# Redesigning a nanobody against an Arthrobacter DUF4365 domain-containing protein

The target was a DUF4365 domain-containing protein from Arthrobacter.

Target sequence: MEMTVTVASRGPARLPQTARQERYGLAYLSDVCADAGVGVVETRPGEDHYAIDAYVVLPIGLVPVQVKCTTKKFTVRDPKHINWPIEKPWWDKWCENTAPVFILLVHVPEDETTWIDFGSDDLTTHHTAAYWVEVDKTSDSVPTSIDLARSQRFTKDTIQEWQVIYERGIGRP

Starting nanobody, numbered straight along the chain: QVQLVESGGGLVQAGGSLRLSCAASGFTVSTVNNYWYRQAPGKEREWVAAIELVNDDTEYADSVKGRFTISRDNAKNTVYLQMNSLKPEDTAVYYCYVLLTEEYWGQGTQVTVSA

Modelled complex:
Amino acid sequence: MEMTVTVASRGPARLPQTARQERYGLAYLSDVCADAGVGVVETRPGEDHYAIDAYVVLPIGLVPVQVKCTTKKFTVRDPKHINWPIEKPWWDKWCENTAPVFILLVHVPEDETTWIDFGSDDLTTHHTAAYWVEVDKTSDSVPTSIDLARSQRFTKDTIQEWQVIYERGIGRP
Amino acid sequence: QVQLVESGGGLVQAGGSLRLSCAASGFTVSTVNNYWYRQAPGKEREWVAAIELVNDDTEYADSVKGRFTISRDNAKNTVYLQMNSLKPEDTAVYYCYVLLTEEYWGQGTQVTVSA
């Protein structure tokens, strides 16, 4: 008697790549905030009509952040900036916010299997570079794109800088 | 302290090849974009090649595309420029460059391509 029992070899259900990018971008924000010792509150799906994905929780208030996670290739020829296209409806909503608004661009490789390297040396590496910019509400016109300074990396030290900008923007002396 | 030290320059006949090295210290080359620039006598410094930190995408100036290859060895913390099919027009001092919180340049290495 020969009975071959074949267990169906199926991987777990997988989110589409765009959903994986969105989740990863928010998770990366949360990881950096955890390293900085601050909390994050995410906007529920369908409740983002102000174009804000998350709020960093500080004693002075909730700092609004729009998070974009992308695998898009950027020209690297400009050593100082990444140019990112802007959607007018989102820009308009950011400018309506009376508090300072931050854009966080989280850049990851095209191959999602390489986003996190679990390594053989008991270390984990995120193949991620994140950059930020404050929305410039003083512009006379809606830009078609913005520049993010490549030197303006998002790190745990960024949170203190955002707090200073936020306090100034809400009129604290 | 951040340092960039270029090496591998020299005199080569047209059609020849050279490999430039940029040894980095004070930071890890895989955490930033890495660049090669060059400056010919009497000319402004011009961009030659770049390699991106996230996915190792490369870009090249039109004048060197297809002949030059930028790469890096993370274990040696070193960036390379492989230069093939060299022309007299490639004669220049070659610099490696990175941007951290501020700009950092190497001291440069001379490449001379004889006709």
């Amino acid at each position: 008697m020969e009975m071959t029992v074949t267990v169906a070899s199926r991987g777990p259900a997988r989110l589409p790549q765009t959903a994986r990018q969105e989740r990863y971008g928010l998770a990366y924000l949360s990881d950096v905030c955890a390293d900085a010792g601050v909390g994050v509150v995410e906007t529920r799906p369908g409740e983002d009509h102000y174009a804000i994905d998350a709020y960093v929780v500080l004693p002075i208030g909730l700092v609004p952040v729009q998070v974009k996670c992308t695998t898009k290739k950027f020209t690297v020829r400009d050593p100082k900036h990444i140019n990112w296209p802007i959607e007018k409806p989102w820009w308009d909503k950011w400018c309506e916010n009376t508090a300072p608004v931050f854009i966080l661009l989280v850049h990851v490789p095209e191959d999602e299997t390489t986003w996190i390297d679990f390594g053989s040396d008991d270390l984990t590496t995120h193949h991620t570079a994140a950059y930020w910019v404050e929305v410039d509400k003083t512009s006379d016109s809606v830009p078609t794109s913005i520049d993010l300074a490549r030197s303006q990396r998002f790190t745990k030290d960024t949170i203190q800088e955002w707090q200073v900008i936020y306090e100034r923007g809400i009129g604290r002396p | 302290q951040v340092q960039l030290v270029e090496s591998g320059g020299g005199l080569v006949q047209a059609g020849g090849s050279l490999r430039l090295s940029c040894a980095a210290s004070g930071f890890t080359v895989s955490t930033v974009n890495n660049y090669w620039y060059r400056q010919a006598p009497g000319k402004e410094r011009e961009w030659v090649a770049a390699i991106e930190l996230v996915n190792d995408d490369t870009e090249y100036a039109d004048s060197v595309k297809g002949r030059f290859t930028i790469s890096r060895d993370n274990a040696k913390n070193t960036v390379y420029l492989q230069m093939n099919s060299l022309k007299p027009e490639d004669t220049a001092v070659y610099y490696c460059y990175v941007l951290l919180t501020e700009e950092y340049w190497g001291q440069g290495t001379q490449v001379t391509v004889s006709a």

Nothing here was measured in a laboratory: the structures were computed, and each effect was called from a structure prediction model's own score for the interface.

## Leu53Met/Glu103Leu

The first candidate carried two swaps. Leu53, in the second binding loop (CDR2), packed on the target's Ala129. Glu103, in the third loop (CDR3), formed a salt bridge with the target's Lys80. Methionine kept position 53 hydrophobic, while leucine removed the charge at 103.

The result was a large predicted loss, and the starting design stayed the reference. The model no longer settled on a placement it trusted. Losing the negative charge opposite Lys80 probably hurt, but the paired swaps cannot be separated.

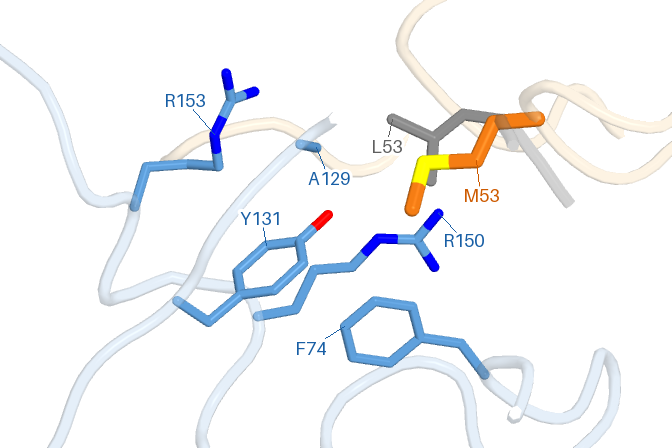
Leu53Met near the target's Ala129, Tyr131 and Arg153, with the old side chain in gray, the new one in orange and the target's residues in blue. The close-ups each come from a single predicted structure, whose polar contacts are dashed; the discussion ignores those that don't recur across predictions.

## Tyr97Trp

Tyr97, in CDR3, packed on the target's Pro79. This swap put a larger aromatic ring, tryptophan, in the same place.

The model predicted a large loss, so the reference did not change. No reliable docking came back, which left no new contacts to read. Tryptophan is aromatic too, so chemistry alone did not explain the result; its extra bulk may have been hard to fit into this version of the interface.

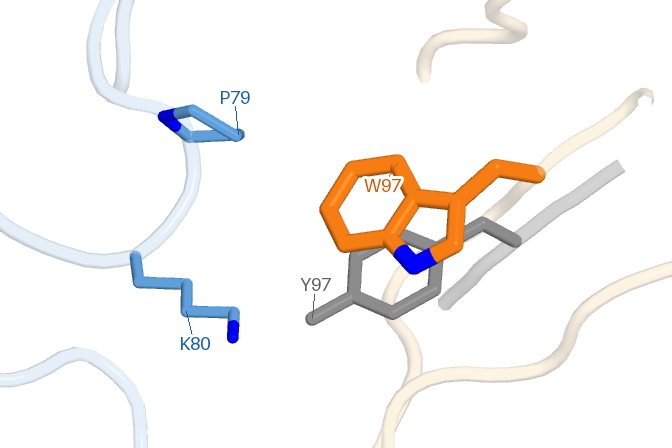
Tyr97Trp beside the target's Pro79 and Lys80.

## Glu52Ile

Glu52, in CDR2, packed on the target's Val76 and hydrogen-bonded to its His107. Isoleucine offered a greasy, uncharged side chain instead.

Again the predicted loss was large, and the starting design was kept. The model's confidence in the complex collapsed. Isoleucine's side chain cannot hydrogen-bond to His107, which may have been part of the cost.

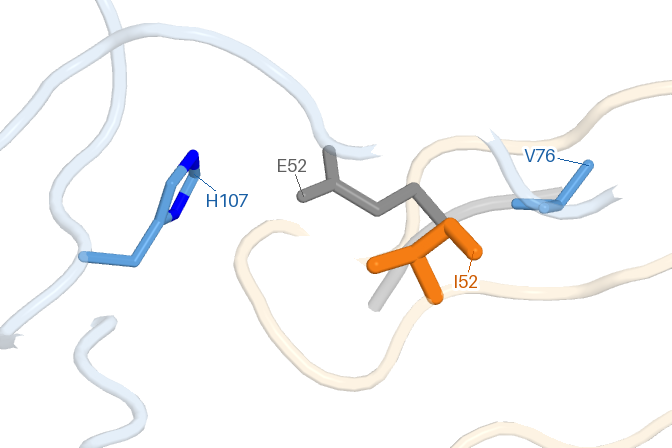
Glu52Ile beside the target's Val76 and His107.

## Thr101Lys

Thr101, in CDR3, sat at the edge of the interface, with only slight contact to the target's Ser151. Lysine brought a longer side chain and a positive charge.

This candidate showed a predicted gain and became the new reference. Lys101 formed a salt bridge with the target's Glu161, a pairing of opposite charges that probably helped. Elsewhere, the binder's Leu99 now packed on the target's Arg150, while Glu52 lost its hydrogen bond to His107. That bond was evidently not essential to a better prediction.

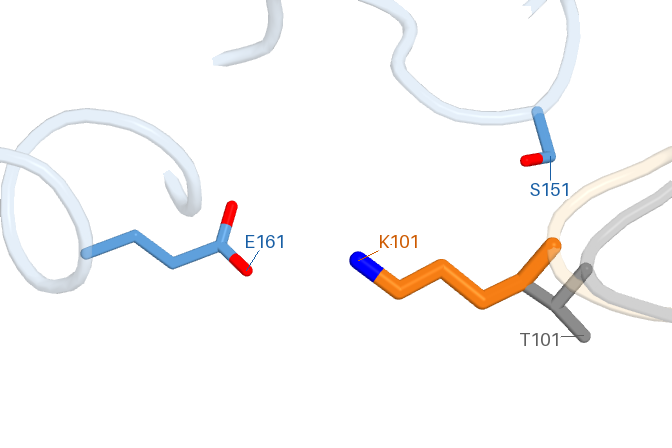
Thr101Lys with the target's Ser151 and Glu161.

## Val54Thr

Val54, in CDR2, packed on the target's His107, Val108 and Pro109. Threonine is close to valine in size but carries a polar hydroxyl group.

The swap brought a large predicted loss, and the Lys101 design remained the reference. The complex could not be placed with confidence. With size nearly unchanged, the likeliest culprit was the added polarity against a largely hydrophobic patch.

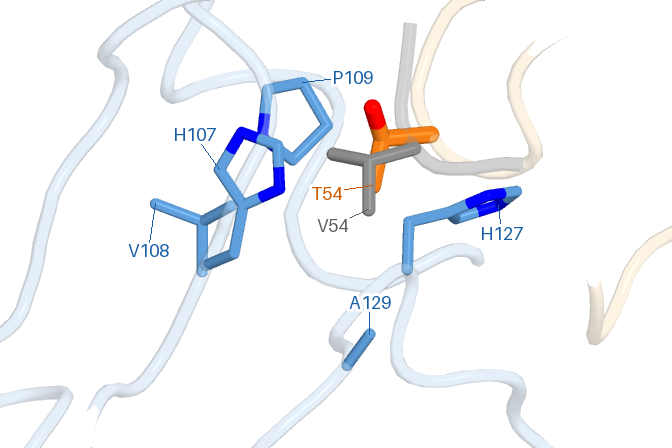
Val54Thr laid onto the earlier design's pose, near the target's His107, Val108 and Pro109.

## Thr31Val/Glu103Tyr

Thr31, in the first binding loop (CDR1), hydrogen-bonded through its backbone to the target's Arg153. Glu103 still held its salt bridge with the target's Lys80. The candidate placed valine at 31 and tyrosine at 103.

A large loss was predicted, and the reference stood. No trustworthy interface remained to inspect. Tyrosine could not replace glutamate's negative charge opposite Lys80, a plausible reason for the drop, although valine's share was unknown.

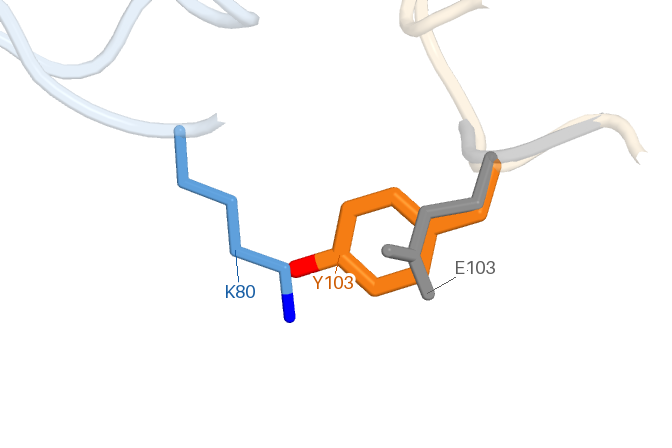
Glu103Tyr laid onto the earlier design's pose, near the target's Lys80.

## Asn33Phe

Asn33, in CDR1, lay close to the target's Val76 and Arg150 but made little contact with either. Phenylalanine replaced a small polar side chain with a large aromatic one.

The model answered with a large predicted loss, leaving the reference as it was. It gave no dependable arrangement of the two proteins. The old contacts were too slight to explain so big an effect; crowding by the larger ring was one possibility.

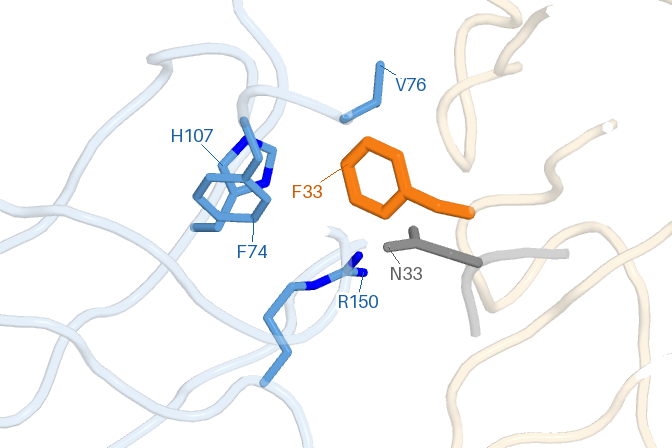
Asn33Phe near the target's Val76, His107 and Arg150.

## Val54Glu/Leu99Ser

Two hydrophobic residues changed together. Val54 packed on the target's His107, Val108 and Pro109, while Leu99, in CDR3, packed on Lys80, Arg150 and Ser151. Their replacements were glutamate, which is charged, and serine, which is small and polar.

This pair gave a large predicted loss and was not carried forward. The modelled complex lost its credibility. Putting a charge against Val108 and Pro109 was probably unfavorable, as was trimming Leu99, but the test did not divide the blame.

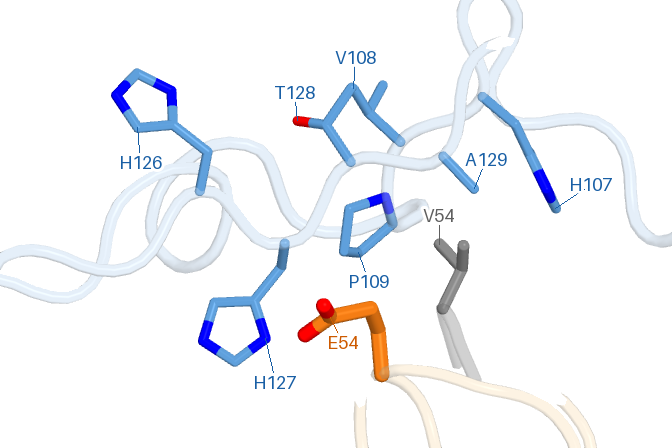
Val54Glu laid onto the earlier design's pose, near the target's His107, Val108 and Pro109.

## Tyr35Arg

Tyr35, in CDR1, packed on the target's Val76 and Pro79, and its side chain hydrogen-bonded to the backbone of Val76. Arginine was long and positively charged, with no aromatic ring.

The predicted loss was large, and the reference kept its tyrosine. The model could not commit to a binding arrangement. A charged side chain was probably a poor substitute for an aromatic one against Val76 and Pro79.

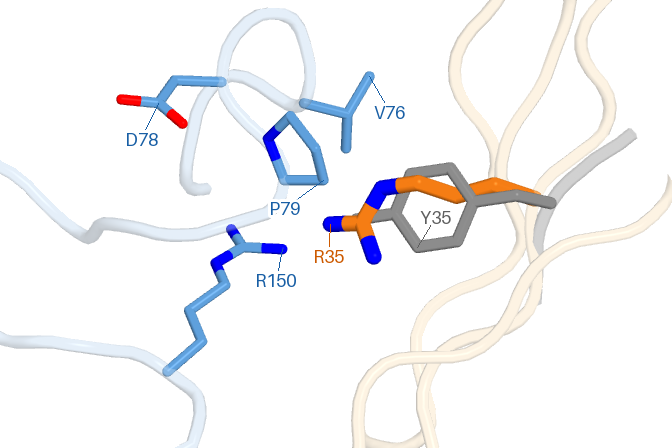
Tyr35Arg near the target's Val76, Asp78 and Pro79.

## Tyr35Glu

The same tyrosine, with the same contacts to Val76 and Pro79, was next swapped for glutamate, reversing the charge tried just before.

Here too the model predicted a large loss, and the reference was unchanged. Confidence in the placement disappeared. Since either charge failed at position 35, the likely shared problem was placing a charged, non-aromatic group against hydrophobic neighbors.

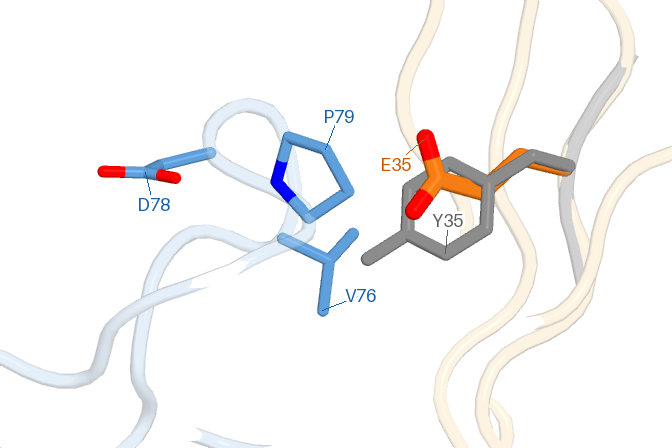
Tyr35Glu laid onto the earlier design's pose, near the target's Val76, Asp78 and Pro79.

## Ala50Val/Leu53Ile

Both swaps fell in CDR2 and kept hydrophobic side chains. Ala50 packed on the target's Val76 and became valine; Leu53 packed on Ala129 and became isoleucine.

Despite those modest changes, the candidate suffered a large predicted loss, and the reference held. The model returned no pose worth relying on. Greasiness was preserved, so a tight fit around one or both residues was a reasonable guess, but the contacts did not settle it.

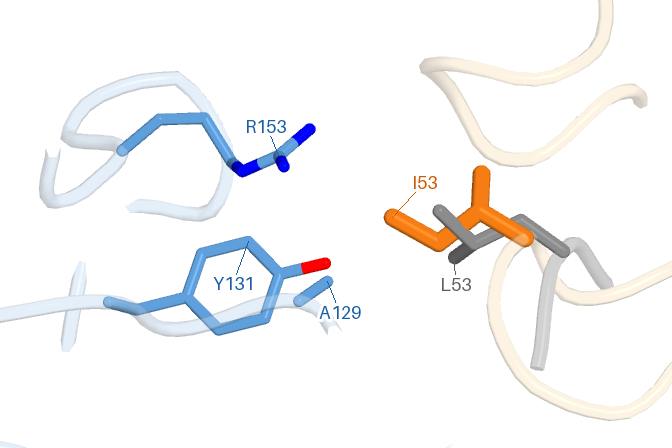
Leu53Ile near the target's Ala129, Tyr131 and Arg153.

## Lys101Trp/Glu103Gln

This candidate altered two charged CDR3 residues. Lys101 made the salt bridge with the target's Glu161, and Glu103 made the one with Lys80. Tryptophan and glutamine are both uncharged.

A large loss followed in the prediction, so both charged residues stayed in the reference. The computed complex was no longer convincing. Glutamine is close to glutamate in size, yet it cannot form a salt bridge; the loss of one or both charge pairs was the probable reason.

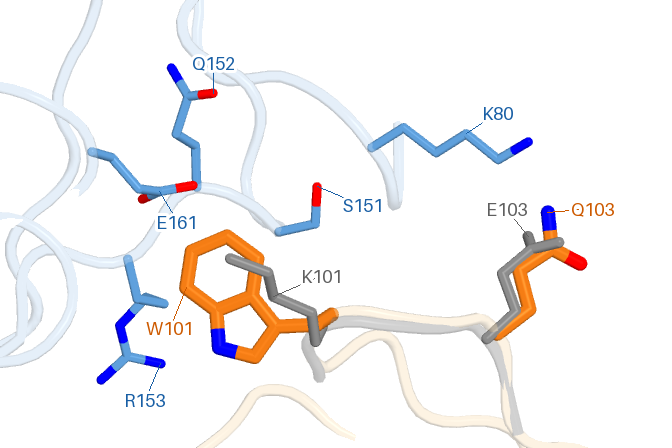
Lys101Trp and Glu103Gln laid onto the earlier design's pose, near the target's Lys80 and Glu161.

## Tyr97Asn

Tyr97 returned to the test, still packed on the target's Pro79. Asparagine was smaller, polar and without an aromatic ring.

The outcome was a large predicted loss, with the reference left alone. The model found no docking it could support. Asparagine probably offered too little hydrophobic surface to pack on Pro79.

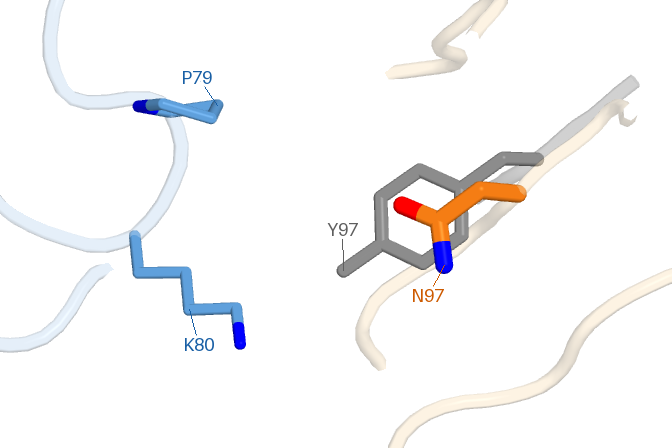
Tyr97Asn near the target's Pro79 and Lys80.

## Tyr35His

At position 35, Tyr35 still packed on the target's Val76 and Pro79 and hydrogen-bonded to Val76's backbone. Histidine kept an aromatic ring, though a smaller and more polar one.

This time the model predicted a gain, and the His35 design became the new reference. His35 still packed on Val76 and Pro79, but the hydrogen bond was gone. Keeping an aromatic ring probably let histidine succeed where arginine and glutamate had not; why it surpassed tyrosine was not clear from the contacts.

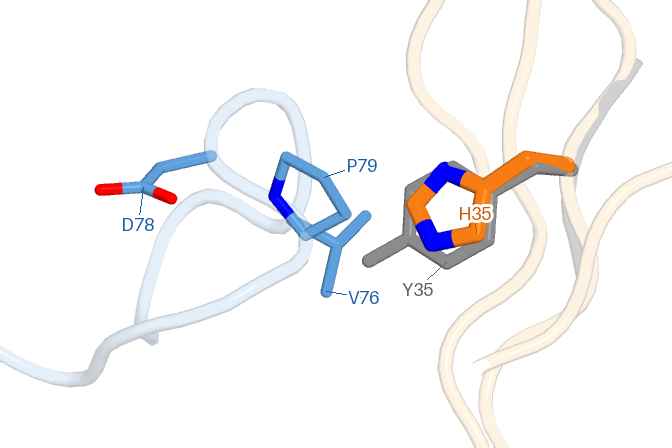
Tyr35His near the target's Val76, Asp78 and Pro79.

## Glu52Leu/Tyr97Leu

Two leucines went in together. Glu52 packed on the target's Val76, now without a bond to His107, and Tyr97 packed on Pro79.

The pair produced a large predicted loss, and the reference was retained. No confident interface survived. Leucine is hydrophobic but lacks tyrosine's aromatic ring, which may have mattered at 97; the contribution of position 52 could not be isolated.

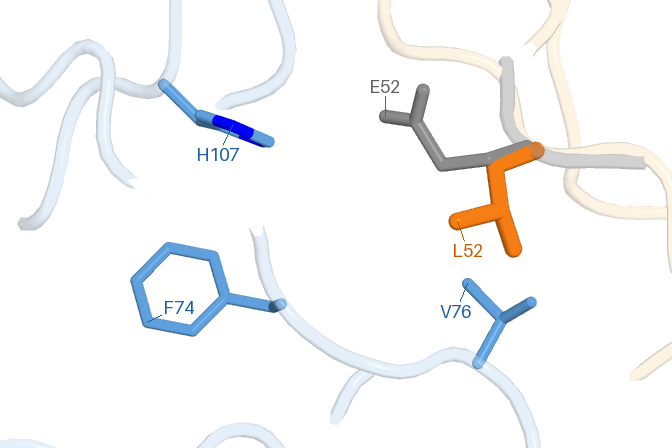
Glu52Leu laid onto the earlier design's pose, near the target's Phe74, Val76 and His107.

## Thr31Ile/Leu100Asp

Thr31 offered its backbone hydrogen bond to the target's Arg153. Leu100, in CDR3, lay near Ser151 with little real contact. Isoleucine and aspartate took their places.

The candidate showed a predicted loss, though not a large one, and was set aside. Ile31 kept the backbone bond to Arg153, and Asp100 made only slight contact with Arg150 and Ser151. Meanwhile, the binder's Glu59 no longer packed on Val76, nor Glu103 on Lys80. Those lost contacts may have contributed, but which swap caused them was unclear.

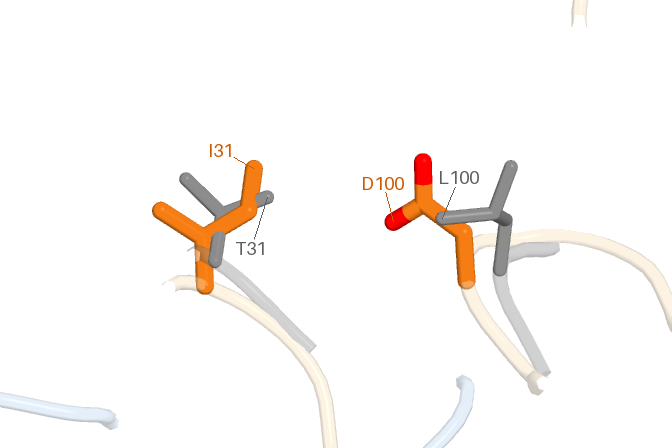
Thr31Ile and Leu100Asp, with no target residue close enough to be drawn.

## Thr31Asn/Tyr97Trp

Thr31 again supplied the backbone bond to the target's Arg153, and Tyr97 packed on Pro79. This candidate combined asparagine at 31 with tryptophan at 97, the latter now tested alongside Lys101 and His35.

The pair earned a predicted gain and became the new reference. Asn31 kept the backbone bond, while Trp97 packed on both Pro79 and Lys80. The binder's Glu59 also gained a salt bridge with the target's Arg77, although Val54 lost its packing on Ala129. Tryptophan's broader surface probably helped, but neither swap could claim the gain alone.

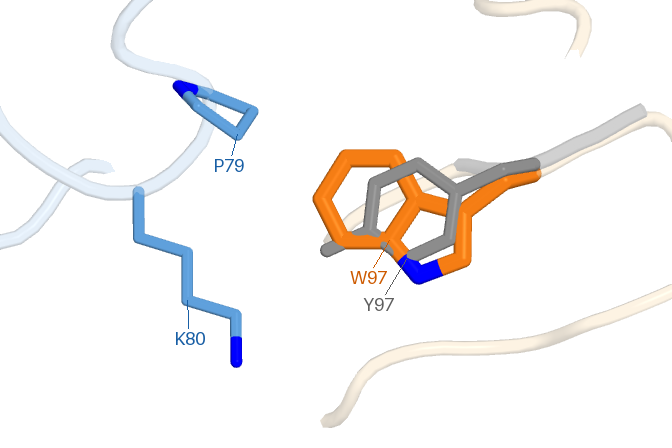
Tyr97Trp near the target's Pro79 and Lys80.

## Val54Ile/Asn55Asp

The last candidate changed two CDR2 neighbors. Val54 packed on the target's His107, Val108 and Pro109. Asn55 packed on Pro109, and its side chain hydrogen-bonded to the backbone of Glu110. Isoleucine added a little bulk; aspartate added a negative charge.

A predicted loss resulted, plain rather than large, and the reference was kept. Ile54 held the old contacts and added Thr128 and Ala129. Asp55 formed a salt bridge with Lys73 but gave up Pro109 and Glu110, and Asn33 stopped packing on Val76. The new charge pair probably did not repay those losses, though the two swaps were not tested apart.

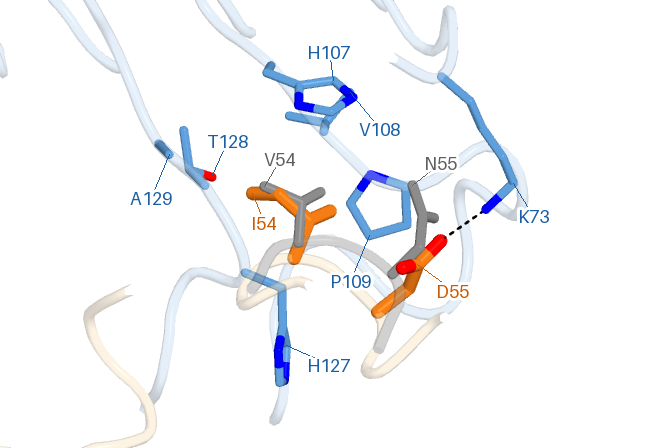
Val54Ile and Asn55Asp near the target's Lys73, Val108, Pro109 and Ala129.

## The final design

The best candidate was therefore the one with Thr31Asn, Tyr35His, Tyr97Trp and Thr101Lys. Together, these swaps gave a large predicted gain over the start, with an interface the model held with confidence. Lys101's salt bridge with Glu161 was not among the final contacts, so its lasting role was uncertain.

Final sequence: QVQLVESGGGLVQAGGSLRLSCAASGFTVSNVNNHWYRQAPGKEREWVAAIELVNDDTEYADSVKGRFTISRDNAKNTVYLQMNSLKPEDTAVYYCWVLLKEEYWGQGTQVTVSA

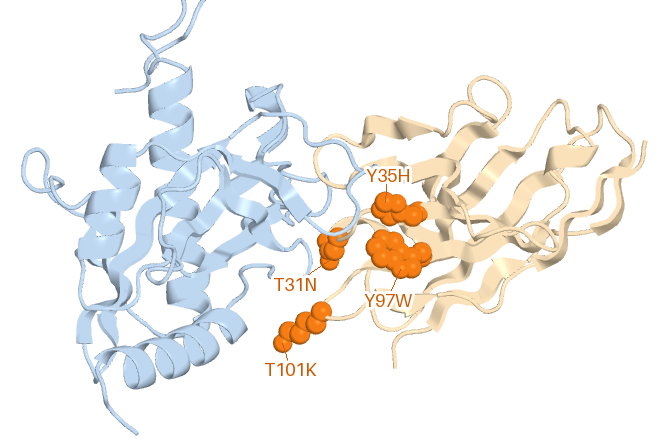
The whole final complex, with the target in pale blue, the binder in pale orange and the side chains that differ from the start as orange spheres.

## What this target wants from a binder

The predictions favored an aromatic side chain at position 35, against the target's Val76 and Pro79: histidine ranked above tyrosine, while arginine and glutamate fared badly. Position 97, facing Pro79 and Lys80, also favored an aromatic. Tryptophan failed there in the starting design but appeared in the best one, so its value seemed to depend on the surrounding residues.

In CDR2, valine was the best choice tried at position 54, against His107, Val108 and Pro109. Polar threonine was costly, and glutamate and isoleucine also lost, though each came with a second swap. Ala50 and Leu53 were best left alone, with the caution that their replacements were never tested singly. Glu52 was also worth keeping, even without its bond to His107, and Asn55 appeared more useful than aspartate.

Charge mattered around the rim. Every candidate without Glu103, the partner of the target's Lys80, did far worse, though always with another swap present. Glu59 and Asp57 supplied negative charges to Arg77 and Lys73 in the final model. At position 31, the contact with Arg153 came from the backbone, so a side-chain change could preserve it without guaranteeing a gain.

The predictions advised against charged residues at position 35, polarity at 54, a bulky ring at 33 and the loss of negative charge at 103.